Binder design against a DUF2063 domain-containing protein from Acinetobacter seifertii

Target sequence: WQQLLLEFFQKAKSRSPLYNDIYLEFREYLTEQQHPILQEYPWLAELLQFEWLELYLDTVEIEDVVLHENYAWQLTTKVWVLVYQYPVYTWTTLMTPEQVELLPGAVMVWRDEQDKVCIEQLSPLFAMLIEQLTQNITLTDHDIFTLIQSVLANLSESEIYLQIQELKNLLSRLQLIQTLHDFKEAQA

Starting binder sequence: MTREELIEEIKRFIEHFEKQGEERAAELLRNLLDEVENEPKEPNQIIRELVRVLAQIILDMQQ

Co-folded model of the target and the binder:
């Protein structure tokens, strides 16, 4: 596995300093090699990607997001959504287990206003919705309603609005959306 | 992999970066080696710490 990683180092060294895509390249490169070490440590590519992103966010200058008053679901900062088969994101506060369980999950990672790297575990639904918010700043309540309905066709309208409210509460608590403007309009 | 096998892998990484003149990378790995040799760490914990060092080396090389 040393040769696998050293070959990746040479590839990474020749790349542009645009960091946003490098974490995807780690996971894809290691997966494409199908190296025998990945049979013994199937979580290795996910761990490398996660550890790199955490270190990257600890050191990099992130451009301020230009916030638009009318985009109620616009994220206030760059957010990374990561979907994993192994719970590598829990190992930052715990010792790495010797028996690693297959436990699919999702997290979002961002840097708060104090430059602290933040990690929040997500349900599969919220992981999908937040990833859509990273790709399109103009999404409306109706767009989110339609997205939820498309993946959970058995939910009633009131159940869908409950999910929208729970998503809004989560992002508001984490200071990832503009809350005062939204609360004033929703309440009025 | 055993702890002893992982120690040998870390030494091979150190030798590789020394031959390439990558002194910062070699220093980070020497610090890891010292930590692993002086503490009773389980193999998966050593792998996690090695992965973190390798990620830091990649970041340093891109600057």

The structures and binding effects described here, however plausible, are computed predictions and have not been measured.

1. Ile47→Val + Leu59→His. Both lie in the binder's third helix, Ile47 against target Tyr41 and Trp43, and Leu59 against target Trp52, Leu55 and Tyr56. The mutant's predicted affinity comes out ahead of the starting design's, and both changes are kept. Val47 retains Tyr41, while His59 retains Leu55 and hydrogen-bonds to target Thr59. The binder resettles: its Phe13 leaves target Gln2, Leu5 and Leu6, and its Met1 gains target Pro36 and Ile37. The new bond or the new seating may explain the gain.

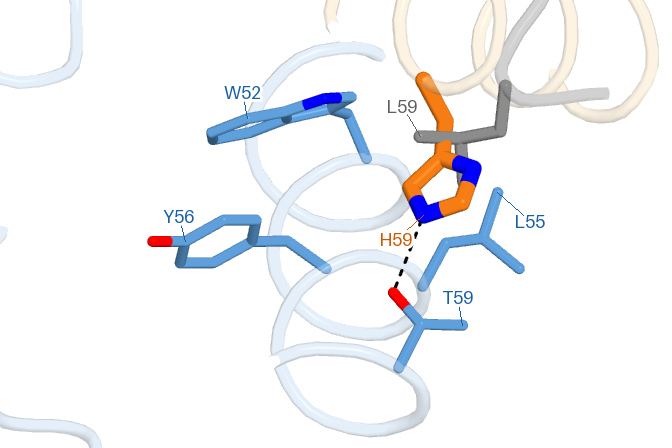
Leu59→His near target Trp52, Leu55, Tyr56 and Thr59, with the old side chain gray, the new one orange and target residues blue. In every panel, a dashed line is a polar contact in that particular model; some don't hold up in repeat predictions, and the text doesn't count them.

2. Met1→His + Arg52→His. Met1, at the binder's tip, rests on target Pro36, Ile37, Glu40 and Tyr41; Arg52, in the third helix, grazes target Glu51 and Leu94. Of the mutant and the best design so far, the latter is predicted to bind far better. The histidines hydrogen-bond to target Glu40 and Glu51, respectively, but binder Phe13 slips from target Phe26 back toward Gln2 and Leu6. The added bonds apparently cannot repay the lost nonpolar contact.

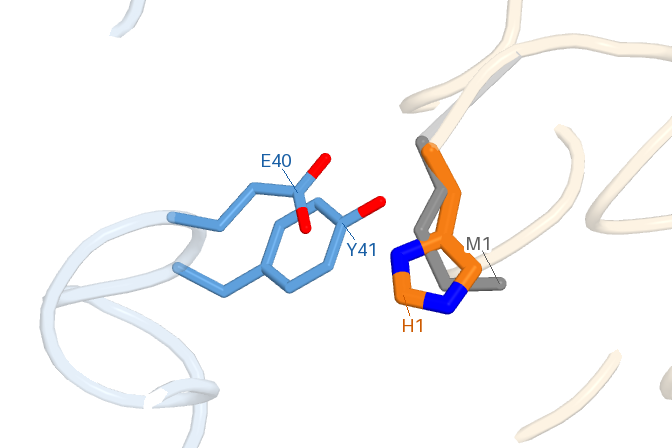
Met1→His near target Glu40 and Tyr41, with the old binder laid onto the new pose.

3. Ile58→Val + Gln62→Leu. Late in the third helix, Ile58 meets target Phe26, Leu48 and Trp52, and Gln62 meets target Ile22 and Trp52. The predicted binding verdict is much worsened. Both new residues keep Trp52, but in a displaced binder Val58 faces target Phe9 and Leu62 reaches target Lys13 and Ser16. Valine may be too short to fill the hydrophobic site that isoleucine occupies.

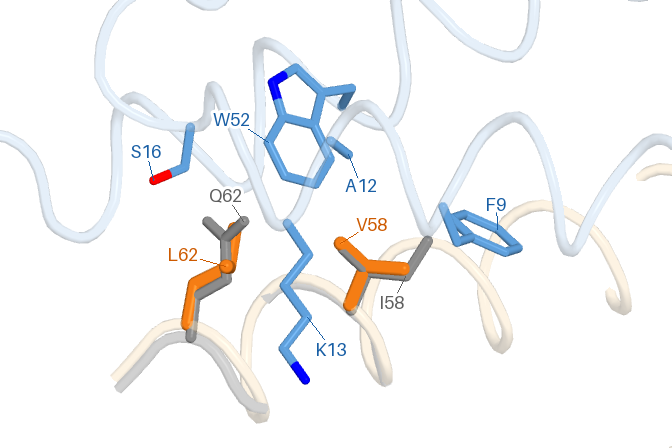
Gln62→Leu + Ile58→Val near target Phe9, Lys13, Ser16 and Trp52, with the old binder laid onto the new pose.

4. Met1→Tyr + Glu9→Asn. Met1 covers the target's Pro36, Ile37, Glu40 and Tyr41, while Glu9, in the first helix, touches target Pro36 and hydrogen-bonds to His35. These changes are predicted to render the binder far less potent. Tyr1 now touches target Trp1, Asn9 touches target Gln2, and binder Phe13 abandons target Phe26, Tyr29 and Leu30. Either change could have loosened the first helix's hold.

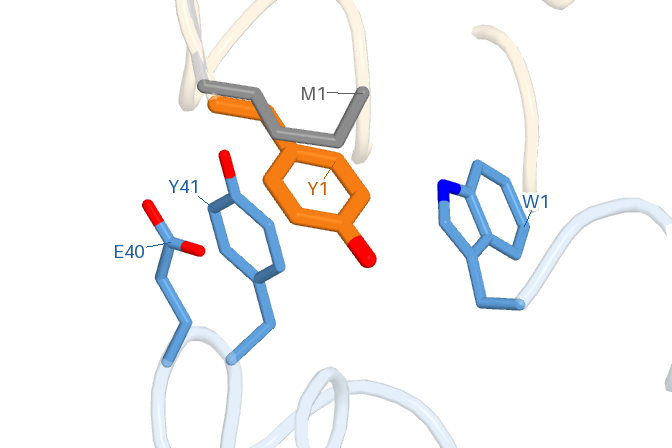
Met1→Tyr near target Trp1, Glu40 and Tyr41, with the old binder laid onto the new pose.

5. Phe17→Leu + Leu54→Trp. From the first and third helices, both original residues converge on target Phe26. Predicted binding by the mutant trails that of the best design so far. The binder moves, bringing Leu17 to target Phe9 and Trp54 to target Leu5 and Phe8. Both replacements are hydrophobic, so shape probably matters around Phe26 as well as greasiness.

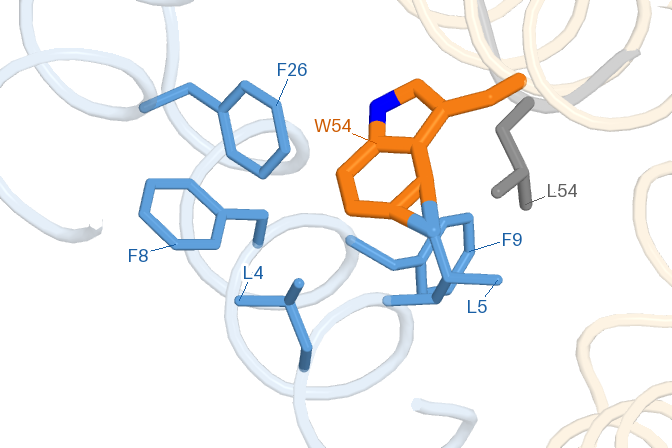
Leu54→Trp near target Leu5, Phe8, Phe9 and Phe26, with the old binder laid onto the new pose.

6. Leu50→Pro + Ile58→Leu. Leu50 only brushes target Ile37, whereas Ile58 nestles among target Phe26, Leu48 and Trp52. The mutant's computed affinity falls far behind that of the best design so far. No reliable binding geometry emerges. Proline lacks the backbone hydrogen that a helix needs and may disrupt the third helix, so the cost of leucine's different branching remains unknown.

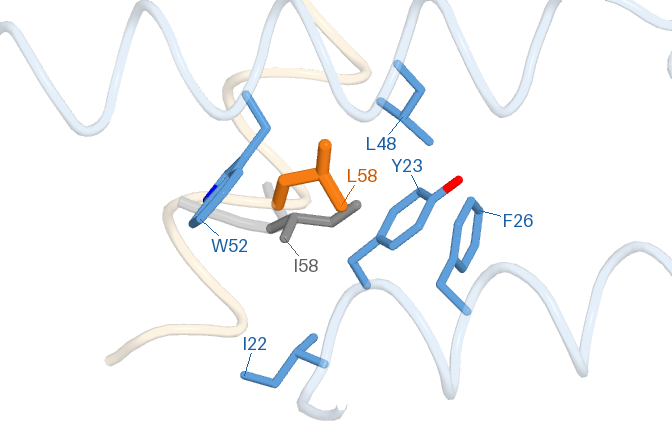
Ile58→Leu near target Phe26, Leu48 and Trp52, with the mutant laid onto the earlier pose.

7. Met1→Phe + Asn44→Trp. Met1 lies on the target's Pro36, Ile37, Glu40 and Tyr41; Asn44, near the start of the third helix, skims target Tyr41 and Thr96. Between this mutant and the best design so far, the prediction favors the latter. Phe1 keeps Pro36 and Ile37, and Trp44 lies along the target loop at Met95, Thr96 and Pro97. However, binder Glu9 loses target His35 and binder Phe13 loses target Phe26, suggesting that the added bulk unseats the first helix.

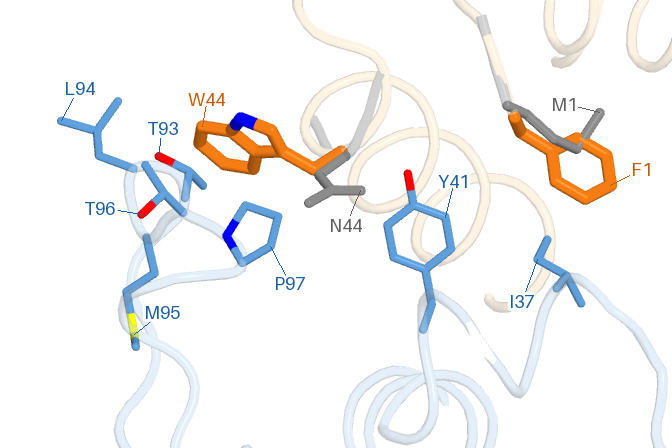
Met1→Phe + Asn44→Trp near target Ile37, Tyr41, Met95, Thr96 and Pro97, with the old binder laid onto the new pose.

8. Glu9→Gln + Leu54→Met. Glu9 hydrogen-bonds to target His35 and touches Pro36; Leu54 leans on target Phe26. The computed verdict is weaker binding. Gln9 preserves the hydrogen bond and Met54 the Phe26 contact, but Gln9 loses Pro36, and binder Phe13 and Met61 lose target Phe26 and Ile22, respectively. Even these conservative changes seem to loosen the surrounding fit.

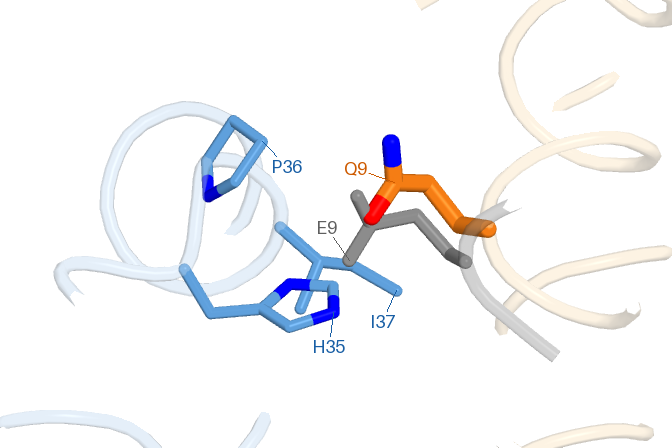
Glu9→Gln near target His35, Pro36 and Ile37.

9. Leu6→Asp + Phe17→Ser. In the first helix, Leu6 lightly touches target Ile37 and Tyr41, and Phe17 meets target Phe26. The pair is expected to make the binder much less potent. Asp6 hydrogen-bonds to Tyr41, but Ser17 finds no lasting partner and the binder shifts. Small polar side chains probably cover this nonpolar surface poorly.

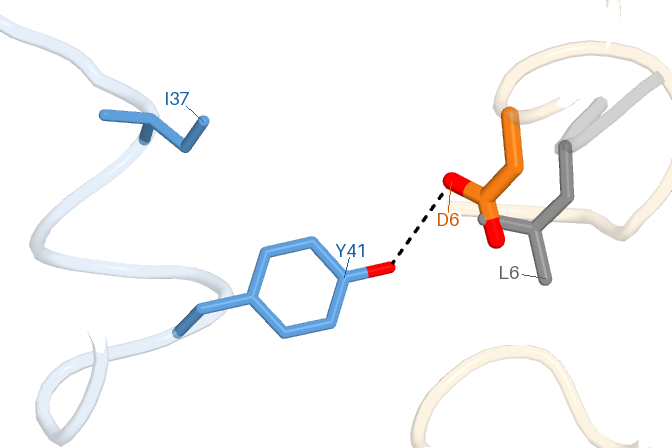
Leu6→Asp near target Ile37 and Tyr41.

10. Ala55→Phe + Gln56→Tyr. Midway along the third helix, Ala55 sits against target Glu51 and Trp52, while Gln56 just reaches target Leu55. Modelled binding by the mutant lags far behind that of the best design so far. The complex has no dependable predicted arrangement. Where a methyl group already touches the target, there is probably no room for a ring, although Tyr56 may contribute.

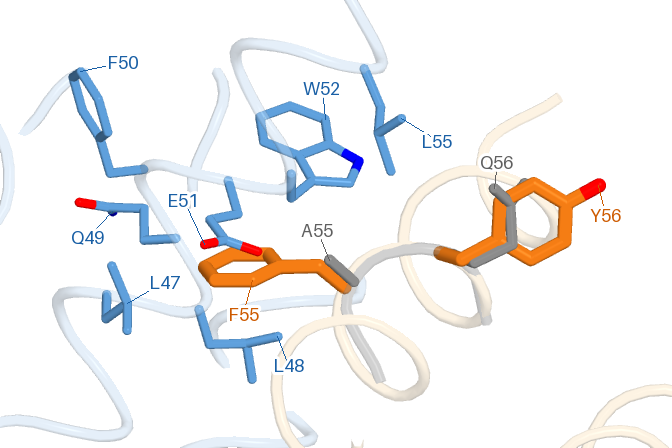
Ala55→Phe + Gln56→Tyr near target Glu51, Trp52 and Leu55, with the mutant laid onto the earlier pose.

11. Met1→Leu + Gln56→Phe. Met1 spans target Pro36, Ile37, Glu40 and Tyr41, and Gln56 is at the fringe of target Leu55. Set against the best design so far, predicted affinity comes out far behind. Phe56 adds no real contact, and Leu1 keeps Tyr41 but trades Pro36 and Ile37 for target Trp1. Binder Phe13 again leaves target Phe26. Methionine's flexible, unbranched chain may suit this patch best, though every replacement for it has had a companion change.

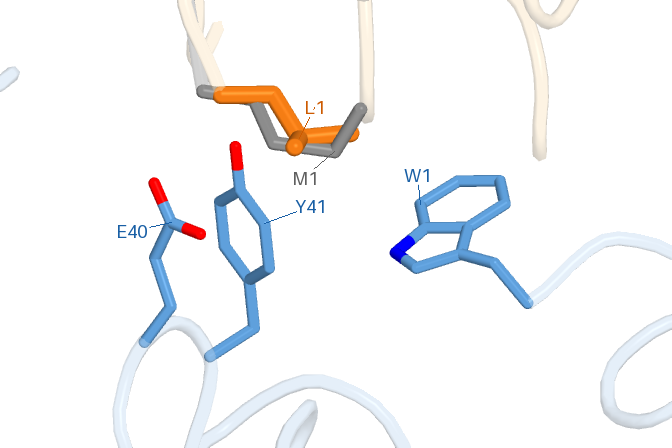
Met1→Leu near target Trp1, Glu40 and Tyr41, with the old binder laid onto the new pose.

12. Arg12→Lys + Val51→Ala. Arg12, in the first helix, touches target His35; Val51, in the third, meets target Leu44, Leu47 and Leu48. Of the two designs, the better predicted binder is the mutant, which becomes the best design so far. Lys12 keeps His35, and Ala51 keeps only Leu47. Binder Val47 gains target Leu44, and binder Asn44 hydrogen-bonds to the backbone of target Pro97 and Glu98. A smaller residue at 51 may let the helix settle more snugly, but the lysine's share cannot be separated.

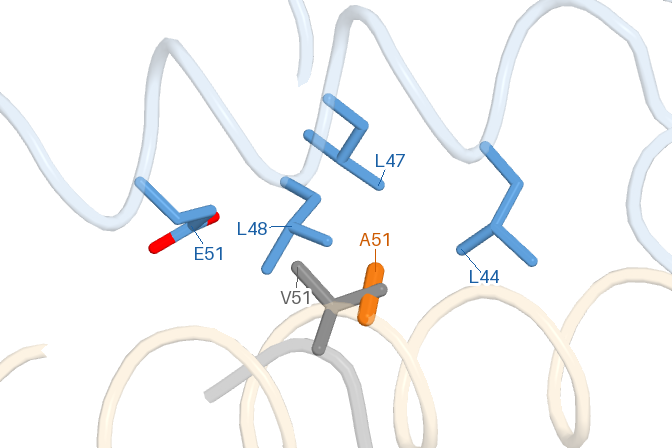
Val51→Ala near target Leu44, Leu47, Leu48 and Glu51.

13. Leu6→Glu + Ile58→Val. Leu6 now rests on target Ile37, and Ile58 still contacts target Phe26, Leu48 and Trp52. The predicted verdict is greatly worsened binding. No trustworthy placement of the binder is found. An acid at 6 and a valine at 58 have each appeared in a large loss before, and both plausibly weaken hydrophobic packing.

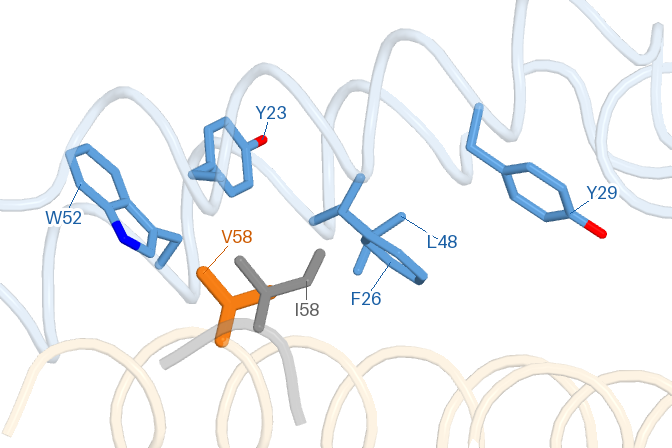
Ile58→Val near target Phe26, Leu48 and Trp52.

14. Phe17→Met + Leu54→Glu. Phe17 has no persistent target contact at this stage, while Leu54 touches target Leu48. In the prediction, the changes leave the binder far less potent. Met17 reaches target Leu6, Glu54 lies by target Trp1 and Leu5, and binder Ile58 loses Leu48. Placing a carboxylate among nonpolar residues probably costs water contacts that nothing replaces.

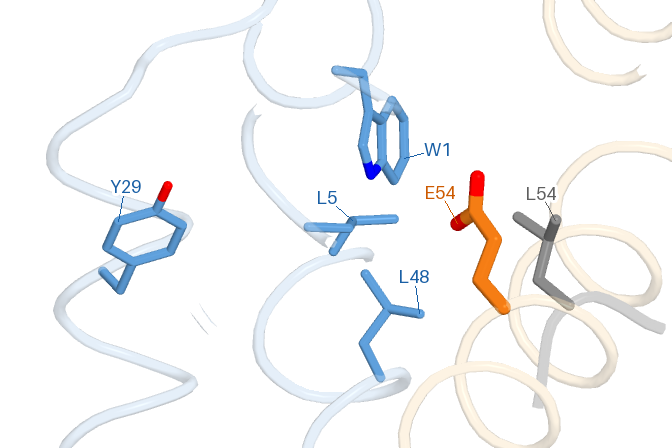
Leu54→Glu near target Trp1, Leu5, Tyr29 and Leu48.

15. His16→Tyr + Asn44→Tyr. His16, in the first helix, grazes target Tyr29; Asn44 hydrogen-bonds to the backbone of target Pro97 and Glu98. Predicted binding falls short of that of the best design so far. The binder shifts, with Tyr16 on target Leu6 and Tyr44 against target Tyr41 and Met95, and the backbone bonds vanish. As with Trp44, a large ring seems to suit this loop less well than a small amide.

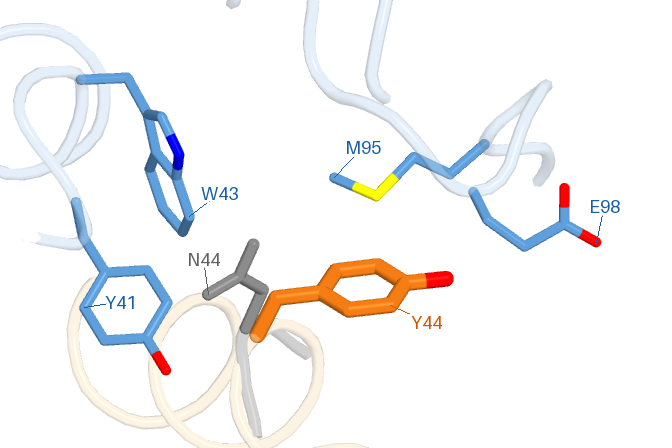
Asn44→Tyr near target Tyr41, Trp43, Met95 and Glu98, with the old binder laid onto the new pose.

16. Arg48→Tyr + Leu54→Pro. Arg48, in the third helix, lies on target Leu47 and hydrogen-bonds to target Thr96 and the backbone of Thr92 and Thr93; Leu54 touches target Leu48. The mutant's expected affinity ends up far below that of the best design so far. Tyr48 meets target Trp43, Leu47, Trp91 and Leu94 without those bonds. Pro54 moves to target Ile22, Tyr23 and Phe26, and binder Ala55 loses target Glu51 and Trp52. The lost bonds and a proline-distorted helix are both plausible causes.

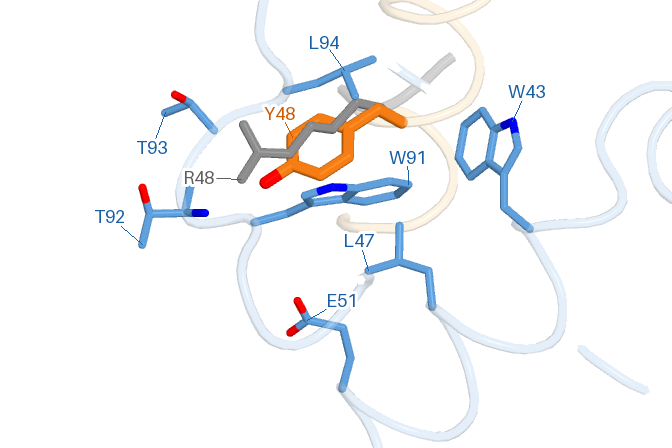
Arg48→Tyr near target Trp43, Leu47, Trp91, Thr92, Thr93 and Leu94.

17. Glu42→Ser + Gln45→Glu. Glu42 is in the loop before the third helix and Gln45 is in its first turn; neither holds a stable contact with the target. Between the mutant and the best design so far, the stronger predicted binder is the mutant, and both changes are kept. The new residues also stay clear of the target, though binder Met1 regains target Pro36 and binder Arg52 settles against target Glu51. Direct contacts do not explain the gain. Serine and glutamate often stabilize the start of a helix, which might help here.

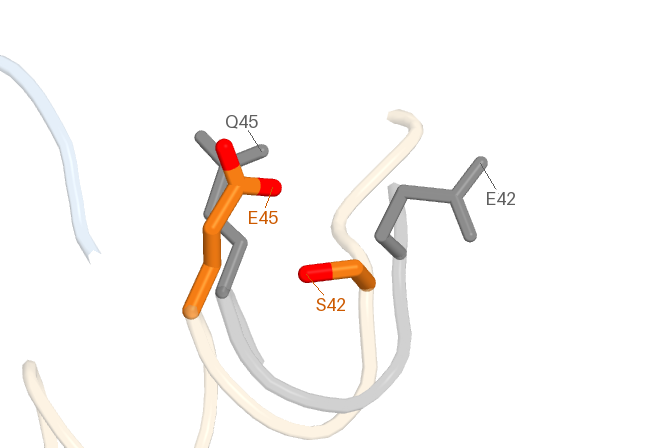
Gln45→Glu + Glu42→Ser, with no target residue close enough to be drawn.

18. Lys12→Tyr + Ala55→Tyr. Lys12 now only skims target Tyr29, and Ala55 fits against target Glu51 and Trp52. The computed verdict is much weaker binding. As with Phe55, no credible bound arrangement is found, again suggesting too little room for a ring, although neither ring was tested alone.

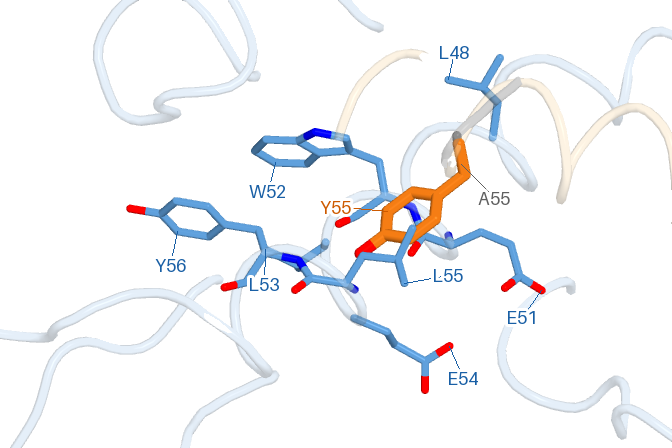
Ala55→Tyr near target Glu51, Trp52 and Leu55, with the mutant laid onto the earlier pose.

The best design overall is mutant 17, which carries Arg12→Lys + Glu42→Ser + Gln45→Glu + Ile47→Val + Val51→Ala + Leu59→His. Its interface is modelled with confidence, and it is predicted to bind far better than the starting design.

Final binder sequence: MTREELIEEIKKFIEHFEKQGEERAAELLRNLLDEVENEPKSPNEIVRELARVLAQIIHDMQQ

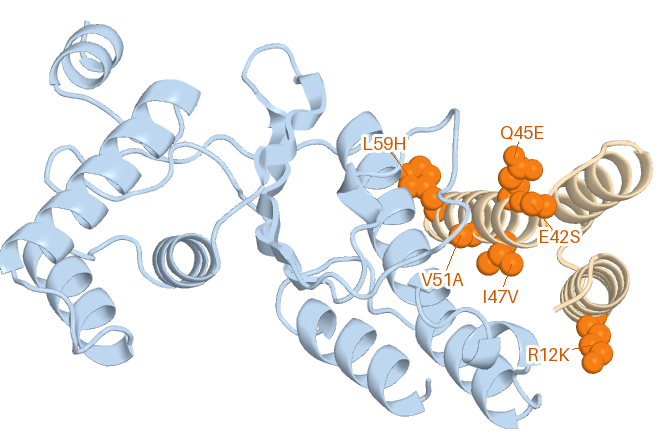
The whole final complex, with the target pale blue, the binder pale orange and the side chains that differ from the start as orange spheres.

For this target, the predictions favor a closely fitting, largely hydrophobic third helix, though paired changes make each position's preference an inference. Small binder residues suit the middle: Val47 by target Tyr41, Trp43 and Leu44, Ala51 by target Leu47, and Ala55 by target Glu51 and Trp52. Binder Leu54 and Ile58 supply medium-sized aliphatic chains against target Phe26 and Leu48. Binder Phe13 and Phe17 add rings at target Phe26, while Met1 and Leu6 cover target Ile37.

Polar side chains are favored around this core. Binder Asn44 and Arg48 hydrogen-bond to the target loop from Thr92 to Glu98, and binder Arg52 forms a salt bridge with target Glu51. Binder His59 and Gln62 hydrogen-bond to target Thr59 and Trp52, respectively.

The predictions disfavor rings at binder positions 44 and 55, acids at 6 and 54, proline within the third helix, and replacement of Met1, Phe17 or Ile58. They also disfavor changes that draw binder Phe13 back toward target Gln2, Leu5 and Leu6, even when new local contacts form.